Substitutions in a minibinder against dTDP-4-dehydrorhamnose 3,5-epimerase

The target, a bacterial dTDP-4-dehydrorhamnose 3,5-epimerase: MRVVETDILGCFIIYPTVFNDYRGSFTELFNLERYIDIGIIDRNTKFVQDNISFSVSGTIRGLHFQKGIHAQAKLVTCLMGRVLDVIVDCRKSSPSFGKVLTYDIDSVAKQQIYIPRGCAHGFAVLSDSAYFMYKCDNYYNRESDSGIVYNDPDLKINWFVDNGLPLISEKDRNLPTWNNCYKFE

The starting design, a helical minibinder of 63 residues: MEFPASDVRFLRRIFRKYPRDIGDSDFDELEEQLFNLMRHRYRDRMTEEEFKDNLRRIFEEVR

The two are predicted to dock like this:
């Protein structure tokens, strides 16, 4: 297992060990004790909800967070395909406040990204399709669900999908701008 | 070192979306974005200069 610190405090890229042979591959997807021992995940962290999505090429989902006490840390993984993963630090007291990170991750290297509470998260499908999975340390809460609009003029995120033709929900198109979005303390 | 085949295919797909006569400053911006996107794959195995040289070579092959 190799761990890469990112420019967002508490955000890590995790390269698990992938065992390959002529039949395919095996990877330990999650081991709580191992992640606590390395210091990636707080010992009090409890992942309580796992989500999976299937998305076609050119899909953008995000940028999402839940406000207040419903905030979520996430451990994200691409199970099939290749995605651009985007993280924005929305924590006003953080030394990385306002930092935008983009990483391409895929189902061959099986990178995981640990995203601490207080960050916005989204992804774009770069392959023909993708299965994307994430663990959350807090339950979904509709009233706290919010985020940042994908095409914010100040963040200027290049999603590497066809300009003008991304597949994105009406909800995500109408998320607040960076200047107007909720910020964490 | 050279990019693995899956990364070469990905980069070719990206570059085919850009005009063959892309200006130098627009290409430099794209190059920097791709380096930042992908550097986590190559951090200890390829320098930034090596990465960008390989990237430019692939672009010239596609254009």
């Amino acid at each position: 297992m190799r761990v890469v610190e990112t420019d967002i405090l508490g955000c890590f890229i995790i390269y698990p060990t992938v065992f390959n042979d002529y039949r395919g591959s095996f990877t330990e997807l999650f081991n709580l004790e191992r992640y606590i021992d390395i210091g990636i995940i707080d010992r009090n962290t409890k992942f309580v909800q796992d989500n999976i999505s299937f998305s076609v090429s050119g899909t953008i989902r995000g940028l999402h967070f839940q406000k207040g006490i419903h905030a979520q840390a996430k451990l994200v993984t691409c199970l099939m395909g290749r995605v651009l993963d985007v993280i924005v630090d929305c924590r006003k007291s953080s030394p990385s406040f306002g930092k935008v990170l983009t990483y391409d991750i895929d189902s061959v290297a099986k990178q995981q990204i640990y995203i601490p509470r207080g960050c916005a998260h989204g992804f774009a499908v770069l392959s023909d399709s993708a299965y994307f999975m994430y663990k959350c340390d807090n339950y979904y809460n509709r009233e706290s669900d919010s985020g940042i609009v994908y095409n914010d003029p100040d963040l200027k995120i290049n999603w590497f999908v066809d300009n003008g033709l991304p597949l994105i929900s009406e909800k995500d198109r109408n998320l607040p701008t960076w200047n107007n979005c909720y910020k964490f303390e | 070192m050279e990019f693995p085949a899956s990364d070469v295919r990905f980069l070719r797909r990206i570059f085919r979306k850009y005009p063959r006569d892309i200006g130098d400053s627009d290409f430099d911006e794209l190059e920097e974005q791709l380096f930042n996107l992908m550097r986590h794959r190559y951090r200890d195995r390829m320098t930034e200069e090596e990465f960008k040289d390989n990237l430019r070579r692939i672009f010239e092959e596609v254009r």

The site on the target spans strand residues, including Arg2, Tyr15, Arg82 and Thr102 through Ile105, and loop residues, including Gln111, Leu126, Asn158 and Phe160 through Asn163. All structures and binding outcomes here are computational predictions, not measurements. Each variant is made from and compared with the working design, the best so far, and every substitution is in the binder.

The first variant changes arginine 41 to leucine, in helix 2. The model cannot place the starting design reliably, so the arginine has no known partners. The variant is disfavored by the calculation. It has no reliable placement either, so contacts cannot explain the result, and the starting design stays.

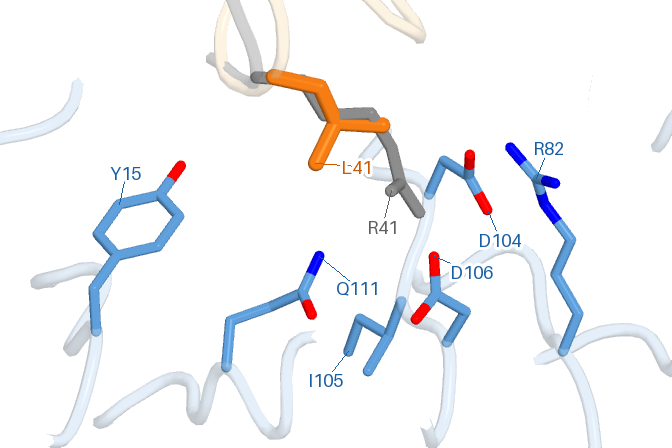
Arginine 41 to leucine near target Arg82, Asp104 and Asp106, with the old side chain in gray, the new one in orange and target residues in blue. The close-ups each come from a single predicted structure, whose polar contacts are dashed; the discussion ignores those that don't recur across predictions.

The next variant pairs leucine 37 to alanine, in helix 2, with glutamate 60 to aspartate, in helix 3; neither old residue has contacts that can be assigned. It is predicted to bind far better and becomes the working design. Ala37 makes a backbone-to-backbone hydrogen bond with target Asp104, while Asp60 has no lasting contact. A small side chain may let the helix approach the strand closely, though neither substitution is tested alone.

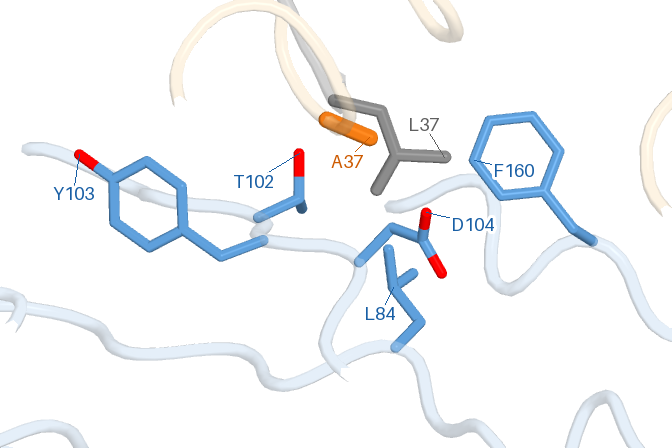
Leucine 37 to alanine beside target Thr102, Tyr103 and Asp104.

Aspartate 53 to alanine alters a helix 3 residue that stays clear of the target. Predicted binding is about the same. The alanine also stays clear, which probably explains the indifference, and it is not kept.

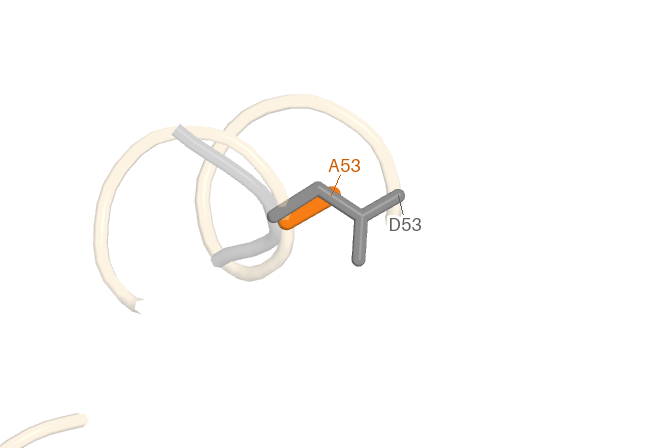
Aspartate 53 to alanine, with no target residue near enough to draw.

One variant combines arginine 13 to lysine and lysine 17 to glutamine in helix 1, arginine 41 to lysine, and threonine 47 to serine in a loop. Arg13 forms a salt bridge with target Asp128, and Lys17 forms one with Asp162 while hydrogen bonding to the Phe160 backbone. Arg41 lies against target Asp104, bonds to its backbone and pairs with both it and Asp106, close to the like-charged Arg82. Thr47 has no regular partner.

The combination is predicted to strengthen binding, and all four substitutions enter the working design. Lys13 only grazes target Ser57 and Leu126, Gln17 rests on Asp162, Lys41 keeps the Asp104 salt bridge and remains near Arg82, and Ser47 is unengaged. Elsewhere, binder Ser6 gains a backbone hydrogen bond to Arg82, Ala37 meets Thr102, and Asp7 nears the like-charged Asp104. Since salt bridges are lost, better overall seating may be the reason, but no single substitution can be credited.

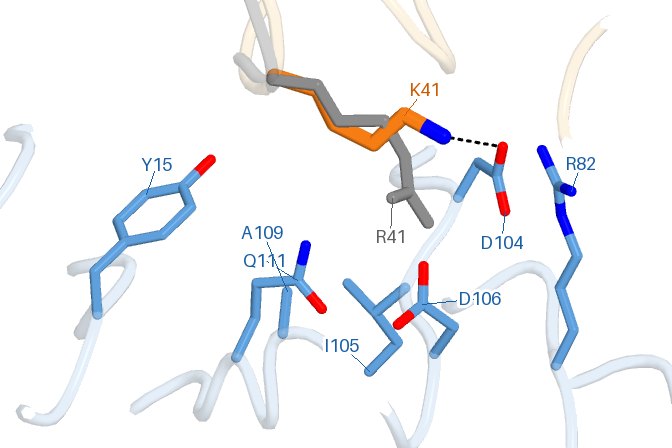
Arginine 41 to lysine among target Arg82, Asp104 and Asp106.

Arginine 43 to histidine replaces a loop residue whose positive charge sits near target Arg2. The model finds the variant about as likely to bind, and it is not adopted. His43 hydrogen bonds to Arg2 and leans on it and Tyr15, an apparently better match that brings no computed gain.

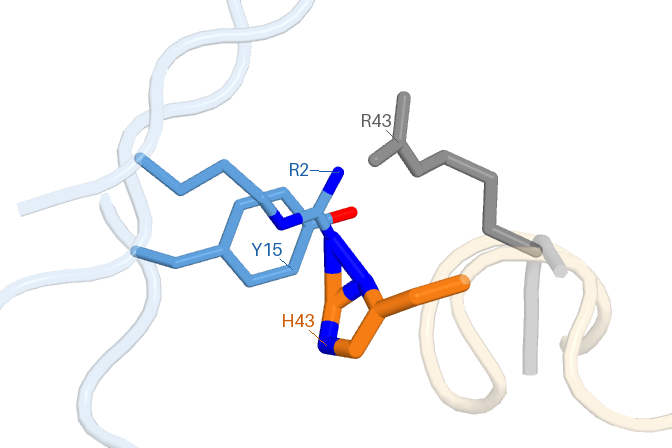
Arginine 43 to histidine near target Arg2 and Tyr15.

Phenylalanine 10 to tyrosine, in helix 1, comes with leucine 34 to phenylalanine, in helix 2. Phe10 lies against target Arg82 and Leu126, and Leu34 against Phe160. The pair is strongly disfavored by the calculation and is dropped. Tyr10 keeps Arg82 but trades Leu126 for Ser127, and Phe34 still touches Phe160. Binder Lys13 gains a salt bridge with Asp128, while Ser6 loses its bond to Arg82 and Ala37 moves from Thr102 to Phe160. The added bulk may shift the binder out of a snug fit.

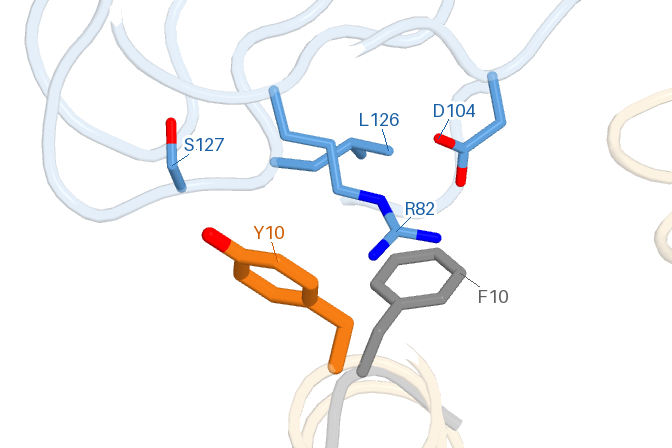
Phenylalanine 10 to tyrosine with target Arg82, Leu126 and Ser127.

Aspartate 7 to alanine and lysine 13 to arginine both fall in helix 1. Asp7 forms a salt bridge with target Arg82, near Asp104, while Lys13 brushes Ser57 and Leu126. This variant is predicted to bind far worse and is set aside. Ala7 hardly reaches Arg82, Arg13 bonds to the Leu126 backbone, and binder Ser6 loses its bond to Arg82. The weakened hold on Arg82 is a plausible cause, although Arg13 may contribute.

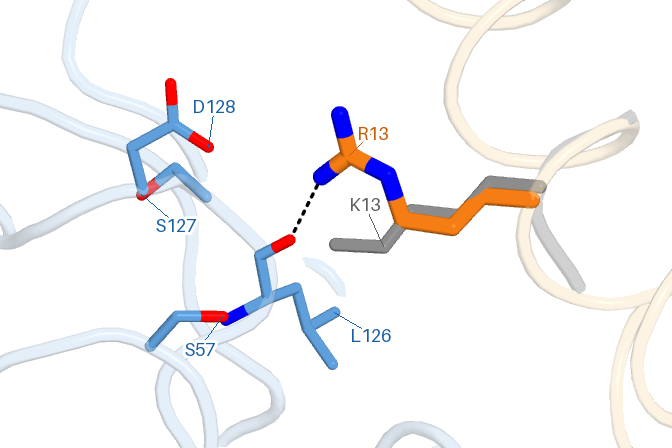
Lysine 13 to arginine beside target Ser57, Leu126 and Asp128.

Arginine 39 to tyrosine changes a helix 2 residue with no persistent target contact. The variant is more likely to bind, by the model, and becomes the working design. Tyr39 has no such contact either. However, binder Asp44 gains a salt bridge with target Arg2 and Arg43 is no longer close to that like charge, while Tyr18 loses a hydrogen bond to Asn158 and Ala37 leaves Thr102. The benefit seems indirect, perhaps through the position of the loop after helix 2.

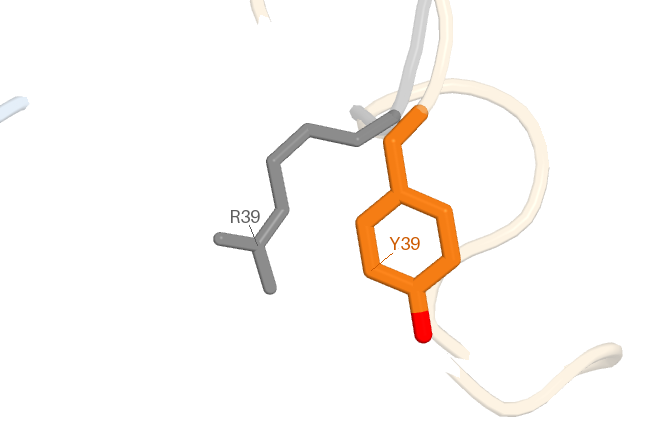
Arginine 39 to tyrosine, with no target residue within drawing range.

Another variant joins aspartate 7 to isoleucine, glutamine 17 to asparagine, tyrosine 18 to lysine and alanine 37 to histidine. Asp7 pairs with target Arg82, Gln17 hydrogen bonds to Asp162, the loop residue Tyr18 skims Asn158, and Ala37 bonds to Asp104 through the backbone. The set is predicted to weaken binding greatly and is discarded. The model no longer settles on a placement. Losing the charge at 7 or crowding the strand at 37 could be responsible, but the effects cannot be separated.

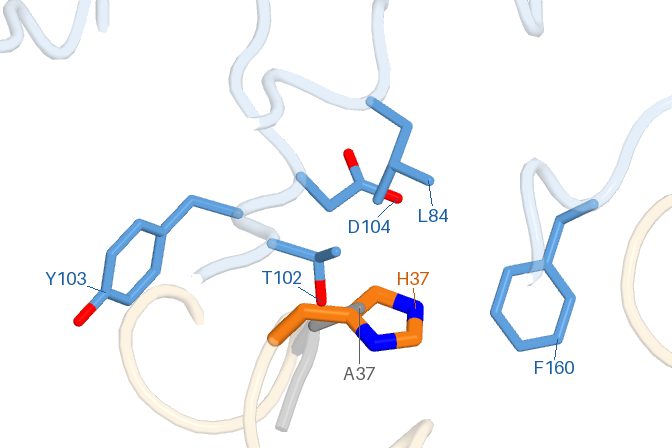
Alanine 37 to histidine beside target Thr102, Tyr103 and Asp104.

Serine 6 to glutamate, lysine 13 to glutamate, leucine 30 to asparagine and aspartate 44 to tyrosine are tried together. Ser6 has its backbone bond to target Arg82, Lys13 now lacks a regular partner, Leu30 in helix 2 lightly touches Asn158 and Phe160, and Asp44 pairs with Arg2. The model rates this variant far less likely to bind, and it is not kept. With no dependable placement, the cause is uncertain; removing the acid that faces Arg2 is one candidate.

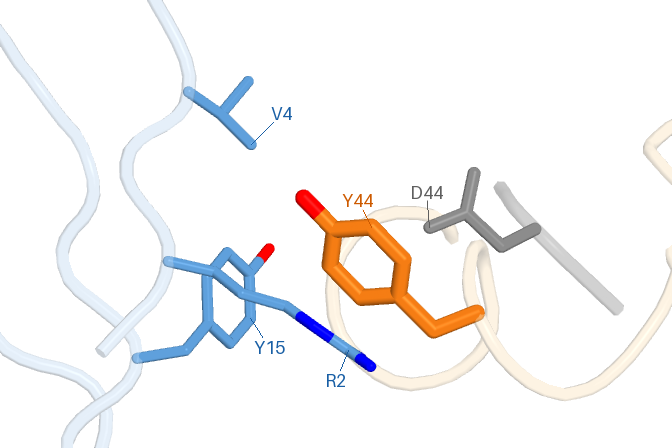
Aspartate 44 to tyrosine near target Arg2, Val4 and Tyr15.

Phenylalanine 27 to tyrosine accompanies aspartate 44 to glutamate. Phe27, in helix 2, does not engage the target, whereas Asp44 pairs with target Arg2. The calculation shows no real preference, so the working design stands. Tyr27 remains unengaged and Glu44 keeps the salt bridge, suggesting that either acid can serve.

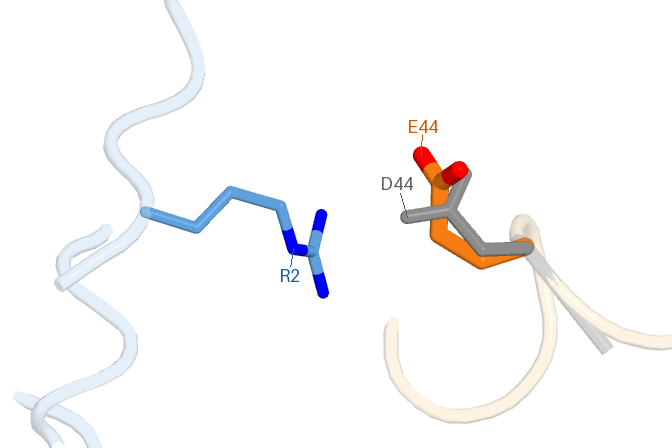
Aspartate 44 to glutamate with target Arg2.

Phenylalanine 10 to tyrosine is now tried alone, where the phenylalanine contacts target Arg82, Leu126 and Phe160. It is predicted to bind worse and is not retained. Tyr10 keeps Arg82 and Leu126 but loses Phe160. Binder Gln17 loses its hydrogen bond to Asp162, although Tyr18 gains one to Asn158 and Lys41 pairs with Asp106. The added hydroxyl probably fits poorly against this largely nonpolar patch, consistent with the earlier variant containing Tyr10.

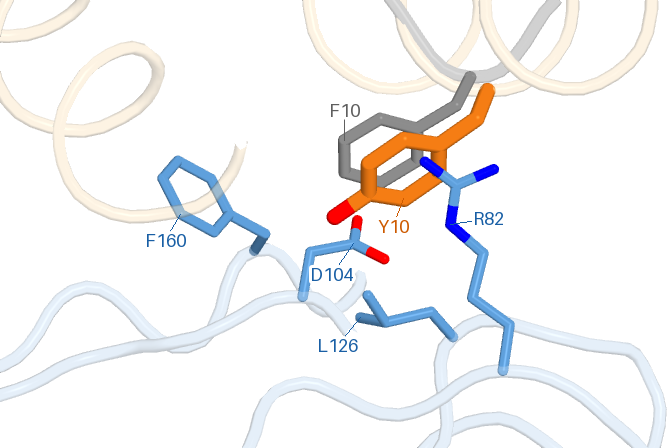
Phenylalanine 10 to tyrosine among target Arg82, Leu126 and Phe160.

A further variant carries serine 6 to glycine, leucine 30 to isoleucine, lysine 41 to glutamate and aspartate 44 to valine. Ser6 bonds to target Arg82, Leu30 grazes Asn158 and Phe160, and Lys41 and Asp44 pair with Asp104 and Arg2, respectively. The calculation strongly disfavors it, and it is dropped. Gly6 preserves the backbone bond, and Ile30 falls out of contact. Glu41 instead touches Tyr15 and hydrogen bonds to Gln111, while Val44 rests on Arg2 without a charge to offer. The lost salt bridges are a likely cause, though glycine may also loosen helix 1.

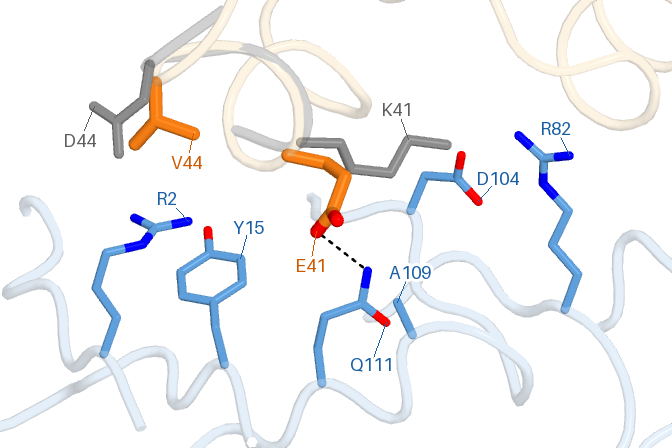
Lysine 41 to glutamate and aspartate 44 to valine near target Arg2, Tyr15, Asp104 and Gln111.

Aspartate 24 to glutamate is combined with aspartate 44 to glutamate. Asp24, in helix 2, has no lasting partner, and Asp44 pairs with target Arg2. Predicted binding is essentially unchanged, and neither substitution is carried forward. Glu24 stays out of contact, while Glu44 lies along Arg2 and keeps the salt bridge, again suggesting that charge matters more here than length.

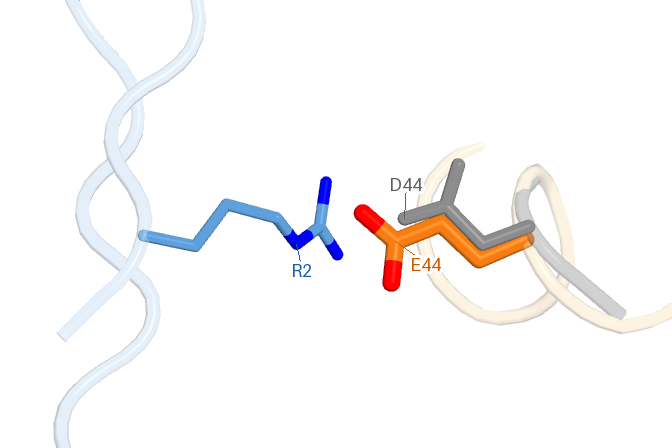
Aspartate 44 to glutamate beside target Arg2.

Lysine 13 to methionine, isoleucine 14 to valine, glutamine 17 to histidine and leucine 30 to valine make up another variant. Lys13 is unengaged, Ile14 rests on target Phe160, Gln17 bonds to Asp162, and Leu30 brushes Asn158 and Phe160. The variant is less likely to bind, by the model, and is set aside. Met13 and Val30 have no regular contacts, Val14 still meets Phe160, and His17 bonds to Asn163 instead. Thinner nonpolar cover around Phe160, or the loss of the Asp162 bond, may account for the decline.

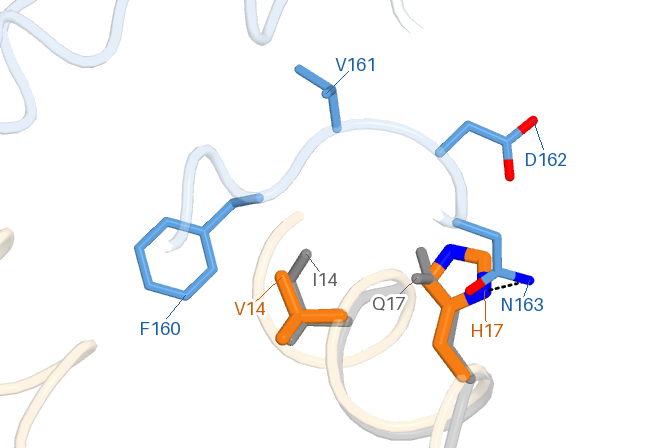
Glutamine 17 to histidine and isoleucine 14 to valine along target Phe160, Asp162 and Asn163.

Methionine 38 to alanine shortens a helix 2 side chain that lies against target Asp104. This is predicted to weaken binding, so the methionine stays. Ala38 scarcely reaches Asp104, and binder Phe10 loses contact with Phe160, even as Lys41 gains a salt bridge with Asp106. Methionine probably fills space that helps seat both helices.

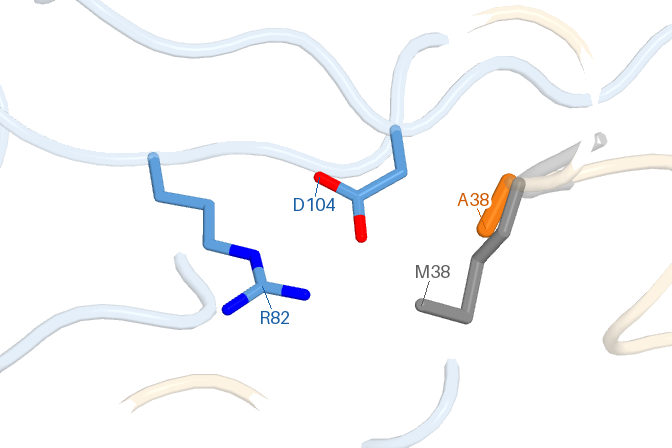
Methionine 38 to alanine near target Arg82 and Asp104.

The best design overall is the working design reached with Tyr39, which also carries Lys13, Gln17, Ala37, Lys41, Ser47 and Asp60. It is predicted to bind far better than the start, and the model places its interface with confidence.

The final sequence: MEFPASDVRFLRKIFRQYPRDIGDSDFDELEEQLFNAMYHKYRDRMSEEEFKDNLRRIFDEVR

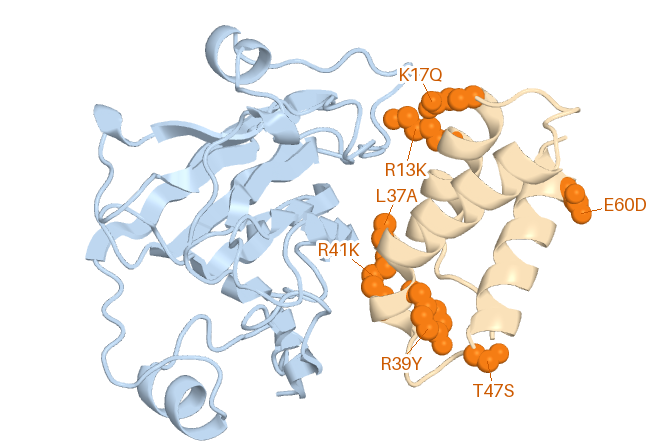
The whole final complex, with the target in pale blue, the binder in pale orange and side chains that differ from the start as orange spheres.

Against this target, the predictions favor nonpolar cover over target Phe160, supplied by binder Phe10, Ile14 and Leu34, with Phe10 also reaching Arg82 and Leu126. Along the target strand at Asp104, they favor a small residue at 37, where the backbones bond, and a long one at 38. Single substitutions support phenylalanine over tyrosine at 10, methionine over alanine at 38, and tyrosine over arginine at 39, although that position makes no steady contact. The case for Ala37 rests on combined changes.

Around this center, the favored design matches charges, with Asp7 facing target Arg82, Lys41 facing Asp104, and Asp44 facing Arg2, where glutamate does about as well. Binder Gln17 hydrogen bonds to Asp162, and Ser6 bonds to Arg82 through the backbone; evidence for these positions comes mostly from combined changes. Binder Gln33, against Asn158 and Phe160, and His40, against Ile13, Tyr15, Tyr103, Asp104 and Gln111, complete the interface but are never varied. The predictions suggest avoiding bulk at 37, a hydroxyl on the ring at 10, trimmed side chains at 38 or around Phe160, and removal or reversal of the paired charges. An extra salt bridge is no assurance of better predicted binding, since several disfavored variants gain one.